The target is an HPF/RaiA family ribosome-associated protein from Planctomycetota.

Target sequence: MRIQVFARNVTLAPSLAEFIERRLQFALGRFSSRVNEVMVRLDDLNGPRGGVDQQCRIDASVLPSAHKTAAGKGASIHAAVCQAADRIARAVRKDLTRRRTCRVRAGRRAGM

Starting antibody Fv, numbered sequentially along each chain: VH: EVQLLESGPGLVKPSQTLSLTCTVSGGSVIIKGQSWSWIRQHPGKGLEWIGYISYRLYIYYNPSLKSRVAMSVDTSKNQFSLTLSSVTAADTAVYYCARLSYRTEAFDIWGQGTLVTVSS VL: DIQMTQSPSSLSASVGDRVTIACRASQSISGLLNWYQQKPGKAPKLLIYAADNLESGVPSRFSGSGSGTDFTLTISSVRPEDFATYFCQQGLEPPFTFGQGTKVDIK

Predicted starting complex, target first:
Amino acid sequence: MRIQVFARNVTLAPSLAEFIERRLQFALGRFSSRVNEVMVRLDDLNGPRGGVDQQCRIDASVLPSAHKTAAGKGASIHAAVCQAADRIARAVRKDLTRRRTCRVRAGRRAGM
Amino acid sequence: EVQLLESGPGLVKPSQTLSLTCTVSGGSVIIKGQSWSWIRQHPGKGLEWIGYISYRLYIYYNPSLKSRVAMSVDTSKNQFSLTLSSVTAADTAVYYCARLSYRTEAFDIWGQGTLVTVSS
Amino acid sequence: DIQMTQSPSSLSASVGDRVTIACRASQSISGLLNWYQQKPGKAPKLLIYAADNLESGVPSRFSGSGSGTDFTLTISSVRPEDFATYFCQQGLEPPFTFGQGTKVDIK
Repeated sequence: MRIQVFARNVTLAPSLAEFIERRLQFALGRFSSRVNEVMVRLDDLNGPRGGVDQQCRIDASVLPSAHKTAAGKGASIHAAVCQAADRIARAVRKDLTRRRTCRVRAGRRAGM
Repeated sequence: EVQLLESGPGLVKPSQTLSLTCTVSGGSVIIKGQSWSWIRQHPGKGLEWIGYISYRLYIYYNPSLKSRVAMSVDTSKNQFSLTLSSVTAADTAVYYCARLSYRTEAFDIWGQGTLVTVSS
Repeated sequence: DIQMTQSPSSLSASVGDRVTIACRASQSISGLLNWYQQKPGKAPKLLIYAADNLESGVPSRFSGSGSGTDFTLTISSVRPEDFATYFCQQGLEPPFTFGQGTKVDIK
């Protein structure tokens, strides 16, 4: 599973990059045979104005050809990452469960 | 089982450099998903995180101390170390080494601690 | 920096009492809140990680709850060995920060 991180108006310090890697390995590691690439986009939408203005957007390439996207927001970039990671894990799981269900139903009809 | 043990002088004079070493046993100081920290506790007070060394050997310091602190790792001795320069009485504390695990995002293993007193 | 505030600073309880300790973060920490127990002369010991996960070997009378900024450690039925100081700690981002501690005295 390859992870790429892009940041706008957010300093991508090594500690933040390692945090993102850990969170994505926790969230998607069990799907590593099916998830090819993960793109993470970080943005500080409001800068010094405050509020819930940090954003993380995650795009996951799910083999053979699906793409899943999720976003998270928070007062800190770490919080935005956590929310996005939880959401992308849910999206990938739903996609893989849907495909498995369709394959099982097709197999039953073929066996009849 | 992983164990941590702090070592170094218990008494340091003001303006000198405090130097401590943590020995890791029962595991490697280089292990994916583990980071090694120094944390101190002032007498009768709370805990202050000093910094950590990541499993990729990146070093991160508490901004409050970064001008005076240095950390390093010696993989051949399975140790990591702390120096704190220009010490004052305010640096008197029990110093702990601790493991930060990515599984928990918590300090799940601590050394027993060593008291360092800064006094003339 | 994320400030962690505990309350109360100390309390006394009888054996069998339910004890509750509160911890508040100055901003959301996404449930990455840890609890430690420290007995006199000993290192802190991890009790609870990520708000509500009990560390291995910790008695089930300990539990954690909360999300966002407000978190609670509960001891359902206090025992004499629970006399200690308890610390919360945010694990979301460096610098990692701890609450000031809550001392629990057993009557």

All structures here are computed, and every statement about binding is a prediction from a modeled interface, not a measurement.

## Candidate 1: heavy 52 and 54

The first candidate mutates heavy Tyr52 to Arg and heavy Ser54 to Thr, both in CDR-H2. The pair is predicted to be deleterious, so the starting design remains the baseline.

In that design, heavy Tyr52 grazes target Ser15 and Arg22, while heavy Ser54 hydrogen-bonds to target Glu18. The candidate has no reliable pose. A new positive charge near target Arg22 may be repelled, or the branched threonine may fit poorly.

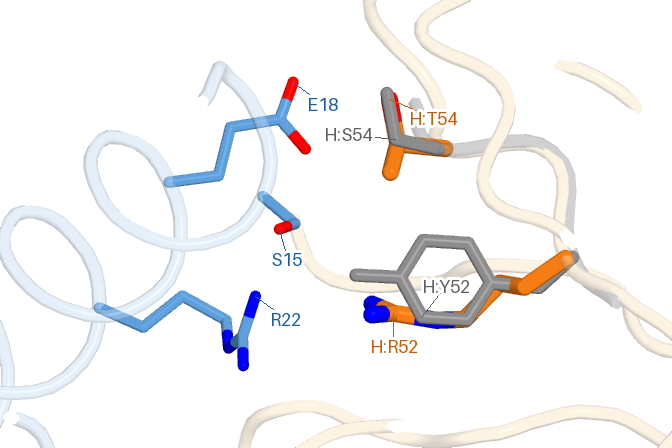
Heavy Tyr52 to Arg and Ser54 to Thr, overlaid on the baseline pose near target Ser15, Glu18 and Arg22, with old side chains gray, new ones orange and target residues blue. Here and below, any dashes link polar atoms that lie close in one sampled model; some don't hold up in repeat predictions, and the text doesn't count them.

## Candidate 2: light 93

Light Glu93 to Leu, in CDR-L3, is predicted to be beneficial and becomes the baseline.

The glutamate both hydrogen-bonds to target His78 and lies against it. Leucine gives up the bond but keeps the packing, and heavy Glu105 gains contact with target Phe19. A plausible reading is that burying a carboxylate here costs more than its hydrogen bond repays.

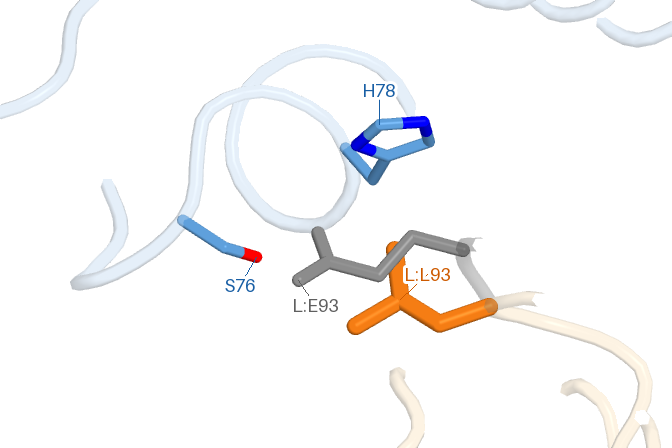
Light Glu93 to Leu beside target Ser76 and His78.

## Candidate 3: heavy 58 and 102, light 30

Heavy Tyr58 to Phe, heavy Tyr102 to Phe and light Ser30 to Gly together give a large predicted loss. The baseline stands.

Heavy Tyr58 (CDR-H2) rests on target Pro14, heavy Tyr102 (CDR-H3) on target Arg22 and Gln25, and light Ser30 (CDR-L1) on target Cys82. Each mutation removes a hydroxyl, and glycine also loosens the backbone. With the candidate's placement uncertain, the contacts cannot say which matters.

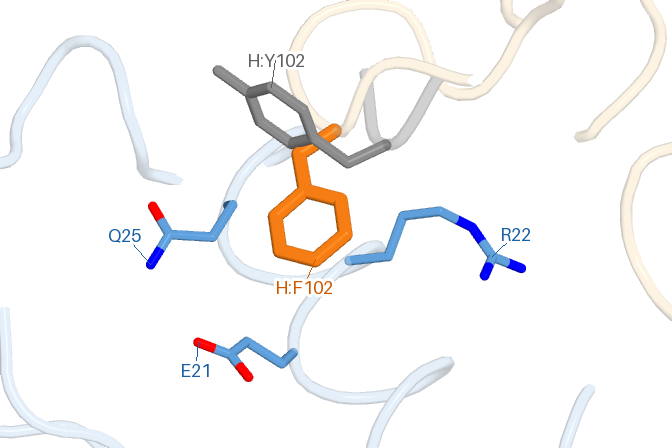
Heavy Tyr102 to Phe with target Glu21, Arg22 and Gln25.

## Candidate 4: heavy 33 and 60, light 92

This candidate combines heavy Gly33 to Trp, heavy Tyr60 to Glu and light Leu92 to Tyr. Predicted affinity is much higher, and all three mutations enter the baseline.

In CDR-H1, heavy Gly33 only skims target Arg22, whereas tryptophan spreads over target Ile3, on a strand, and Glu21 and Gln25, on a helix. In CDR-L3, light 92 trades target His78 for Phe19 and Cys82, a hydrophobic patch suited to a ring. In CDR-H2, heavy 60 gives up its packing and backbone hydrogen bond at target Ser15, leaving only a faint touch.

Neighbors adjust too: heavy Tyr52 gains a hydrogen bond to target Arg22, while heavy Lys32 loses its salt bridge to target Glu21. The added aromatic surface is a likely source of the gain, though no mutation is tested alone.

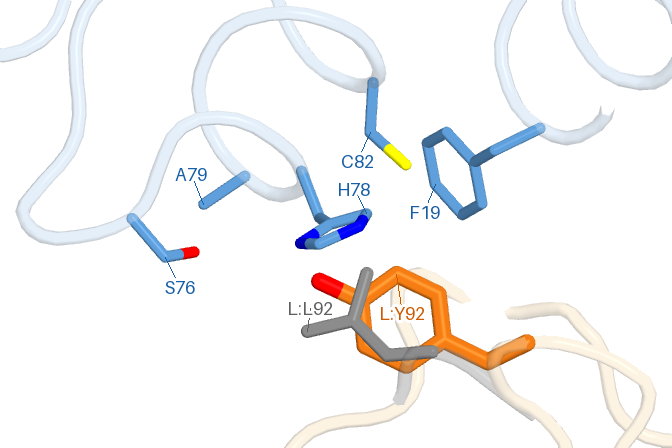
Light Leu92 to Tyr among target Phe19, His78, Ala79 and Cys82.

## Candidate 5: heavy 33 and 104

With heavy Trp33 to Gly and heavy Thr104 to Pro, predicted affinity is far lower. Neither is kept.

Glycine removes the ring covering target Ile3, Glu21 and Gln25. Proline constrains CDR-H3 where threonine brushes target Phe26. Either could explain why the model finds no dependable pose, so this does not isolate the tryptophan's value.

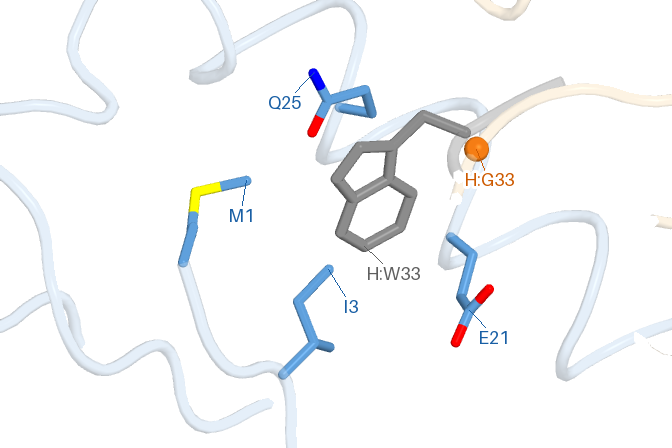
Heavy Trp33 to Gly, overlaid on the baseline pose near target Ile3, Glu21 and Gln25.

## Candidate 6: heavy 104, light 49

Heavy Thr104 to Leu with light Tyr49 to Leu is predicted to be strongly deleterious, and the baseline is unchanged.

Both positions face target Phe26: heavy Thr104 makes glancing contact, and light Tyr49, a framework residue, packs against it. The candidate's binding mode is unresolved. Leucine is hydrophobic, but it may lack room at heavy 104 or poorly replace a flat ring at light 49.

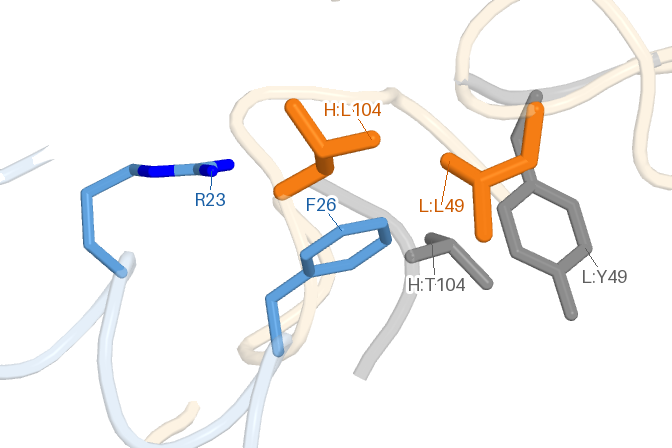
Heavy Thr104 to Leu and light Tyr49 to Leu, overlaid on the baseline pose near target Arg23 and Phe26.

## Candidate 7: heavy 52, light 32

Heavy Tyr52 to Phe and light Leu32 to Phe yield a predicted gain, making this the new baseline.

Heavy 52 exchanges its hydrogen bond to target Arg22 for packing on Glu18, and heavy Ser54 loses its bond to that glutamate. In CDR-L1, light 32 keeps contact with target Arg23 and now reaches Phe26. The backbones of light Gly91 and Tyr92 also gain hydrogen bonds to target Arg23. A ring can lie against both an arginine and another ring, which may help here, but the two mutations cannot be credited separately.

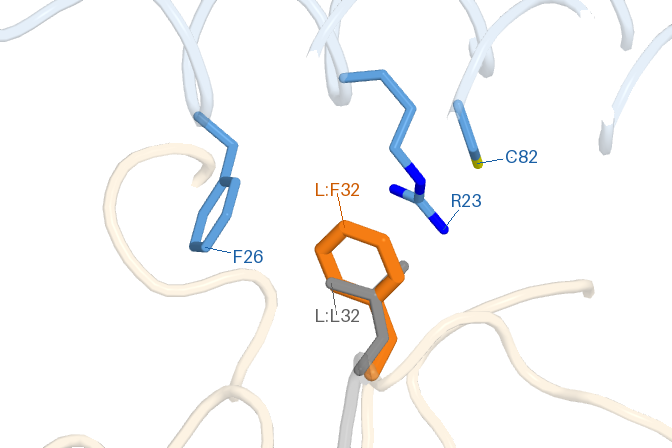
Light Leu32 to Phe with target Arg23, Phe26 and Cys82.

## Candidate 8: heavy 100, light 30

A large predicted loss follows heavy Leu100 to Val and light Ser30 to Arg. The baseline holds.

Heavy Leu100, in CDR-H3, hardly reaches target Arg22, while light Ser30 sits against target Cys82. No trustworthy complex emerges. Arginine may be too long for the serine's place, or valine may alter the support of CDR-H3.

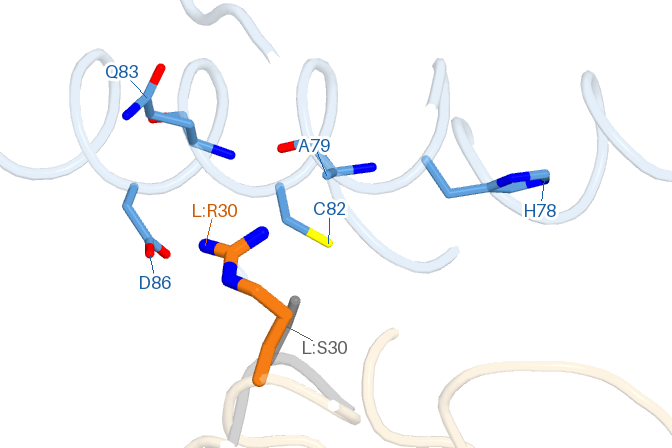
Light Ser30 to Arg, overlaid on the baseline pose near target His78, Cys82, Gln83 and Asp86.

## Candidate 9: heavy 54

On its own, heavy Ser54 to Tyr is predicted to be highly deleterious and is dropped.

The serine now only grazes target Glu18, yet the tyrosine candidate cannot be placed with confidence. Lost contact hardly explains this. More likely the position has little room, which also fits the threonine in candidate 1.

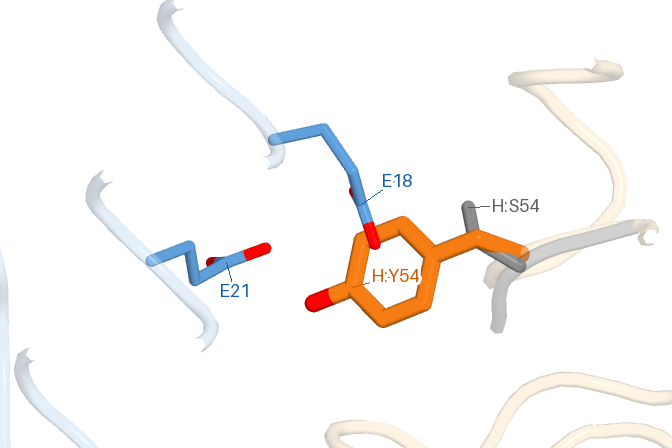
Heavy Ser54 to Tyr, overlaid on the baseline pose near target Glu18 and Glu21.

## Candidate 10: heavy 52, light 91

For heavy Phe52 to Tyr plus light Gly91 to Phe, predicted affinity is lower, so the baseline stays.

Heavy Tyr52 recovers its hydrogen bond to target Arg22 in place of packing on Glu18. Light Phe91, in CDR-L3, keeps the backbone bond to target Arg23 and adds packing on Arg22. However, heavy Trp33 leaves target Ile3, and heavy Tyr102 leaves target Glu21. Crowding around target Arg22 may shift the heavy chain, costing more than the new contacts provide.

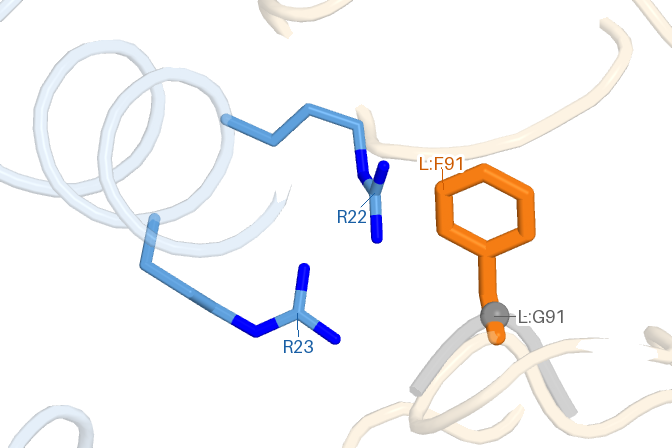
Light Gly91 to Phe beside target Arg22 and Arg23.

## Candidate 11: heavy 60, 100 and 105

Here the mutations are heavy Glu60 to Asp, Leu100 to Ile and Glu105 to Pro. They bring a steep predicted loss and are discarded.

Heavy Glu60 and Leu100 have only marginal contact with the target. Heavy Glu105, in CDR-H3, forms salt bridges with target Arg22 and Arg23 and packs against Arg22 and Phe26. Proline removes that charge and restricts the loop, making it the leading suspect, though the pose is too uncertain to confirm this.

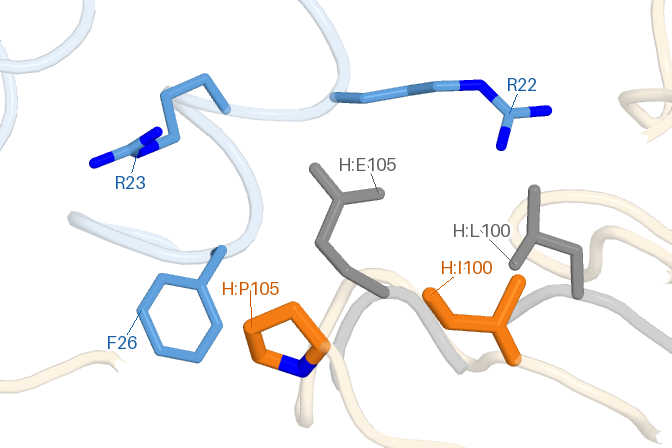
Heavy Glu105 to Pro and Leu100 to Ile with target Arg22, Arg23 and Phe26.

## Candidate 12: heavy 56 and 103, light 49

Predicted affinity is much lower with heavy Arg56 to Gln, heavy Arg103 to Glu and light Tyr49 to Glu. None is carried forward.

Heavy Arg56, in CDR-H2, lies along target Glu21 and forms a salt bridge that glutamine cannot make. Near target Phe26, acids replace both the lightly touching heavy Arg103 and the packed ring of light Tyr49. The model settles on no convincing pose, perhaps because charge pairing and hydrophobic cover both suffer.

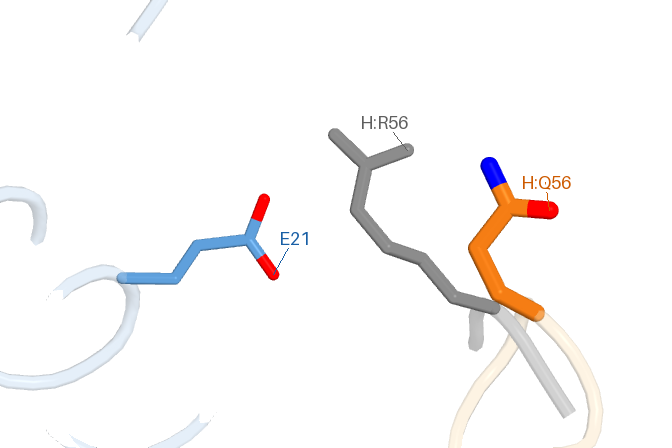
Heavy Arg56 to Gln, overlaid on the baseline pose beside target Glu21.

## Candidate 13: heavy 54, light 30 and 32

Heavy Ser54 to Tyr, light Ser30 to Pro and light Phe32 to Leu are together predicted to be very deleterious. The baseline is retained.

Leucine removes the ring against target Arg23 and Phe26, and proline stiffens CDR-L1 beside target Cys82. The candidate lacks a reliable pose, but so does heavy Tyr54 alone, so we learn little about the light-chain mutations.

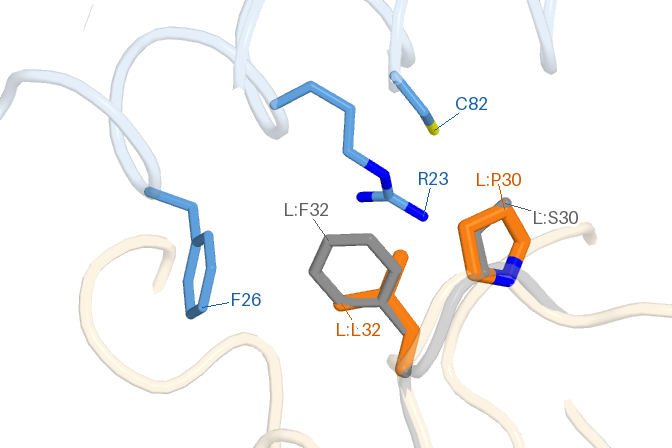
Light Phe32 to Leu and Ser30 to Pro, overlaid on the baseline pose near target Arg23, Phe26 and Cys82.

## Candidate 14: heavy 104

The single mutation heavy Thr104 to Tyr produces a large predicted loss and is not adopted.

Tyrosine packs against target Phe26, which threonine only brushes. Meanwhile, light Ser30 loses target Cys82 and light Tyr92 loses target Phe19. The bulkier residue appears to push the light chain off its patch, so a local improvement can cost contacts elsewhere.

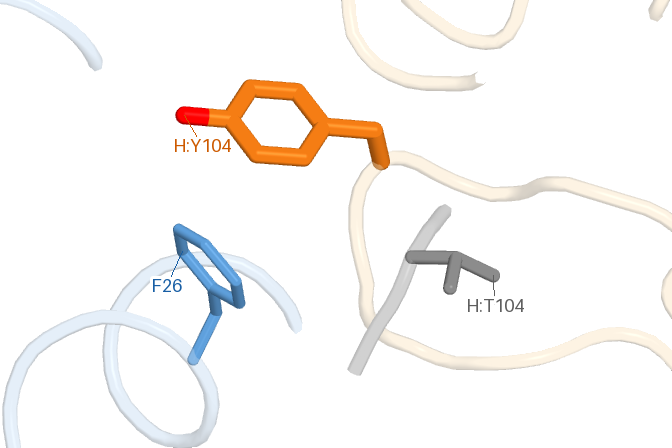
Heavy Thr104 to Tyr beside target Phe26, with the baseline binder overlaid on the candidate's pose.

## Candidate 15: heavy 58 and 104

Heavy Tyr58 to Asn with heavy Thr104 to Gln is predicted to be strongly deleterious, leaving the baseline in place.

Heavy Tyr58 covers target Pro14, Ser15 and Glu18, whereas asparagine offers only a hydrogen bond to Glu18. Heavy Gln104 still just skims target Phe26. Heavy Trp33 and Ser54 gain hydrogen bonds to target Gln25 and Glu18, respectively, but heavy Phe52 loses target Glu18 and light Ser30 loses target Cys82. The new polar contacts apparently fail to repay the lost packing.

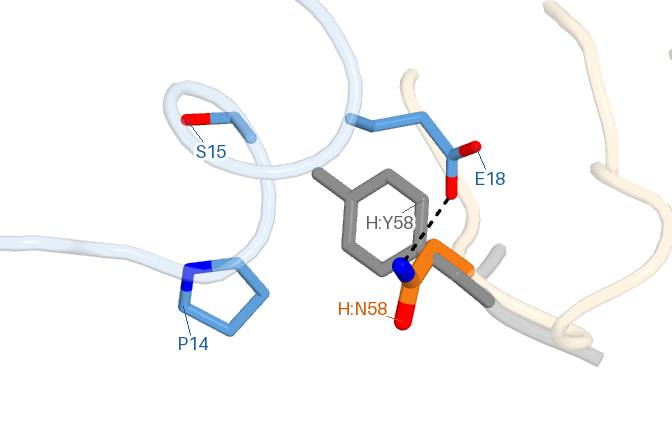
Heavy Tyr58 to Asn with target Pro14, Ser15 and Glu18.

## The resulting design

Candidate 7 is the best overall, with a confidently modeled interface and much higher predicted affinity than the start. It carries heavy Gly33 to Trp, Tyr52 to Phe and Tyr60 to Glu, and light Leu32 to Phe, Leu92 to Tyr and Glu93 to Leu.

Final sequence: VH: EVQLLESGPGLVKPSQTLSLTCTVSGGSVIIKWQSWSWIRQHPGKGLEWIGFISYRLYIEYNPSLKSRVAMSVDTSKNQFSLTLSSVTAADTAVYYCARLSYRTEAFDIWGQGTLVTVSS VL: DIQMTQSPSSLSASVGDRVTIACRASQSISGFLNWYQQKPGKAPKLLIYAADNLESGVPSRFSGSGSGTDFTLTISSVRPEDFATYFCQQGYLPPFTFGQGTKVDIK

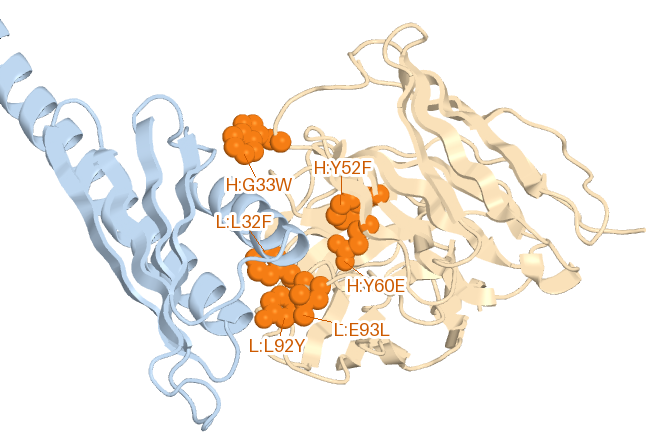
The whole final complex, with the target pale blue, the binder pale orange and side chains that differ from the start as orange spheres.

## What this target wants

The predictions favor broad aromatic cover of the target's helical face from Pro14 to Phe26. Heavy Tyr58 and Phe52 cover the Pro14 to Glu18 end, heavy Tyr102 lies over Glu21, Arg22 and Gln25, and heavy Trp33 extends to Ile3. Light Phe32 and Tyr49 meet target Phe26. Where target Phe19 adjoins His78 and Cys82, the favored residues are an aromatic at light 92 and a nonpolar leucine at light 93.

The best models also pair the target's charges: heavy Arg56 with Glu21, and heavy Glu105 with Arg22 and Arg23. Light 91 and 92 add backbone hydrogen bonds to target Arg23.

The predictions disfavor bulky rings at heavy 54 and 104, the clearest warnings because each is tested alone. More tentatively, they favor keeping Ser at light 30 and Gly at light 91, avoiding new prolines in the contact loops, and not trading ring packing for hydrogen bonds.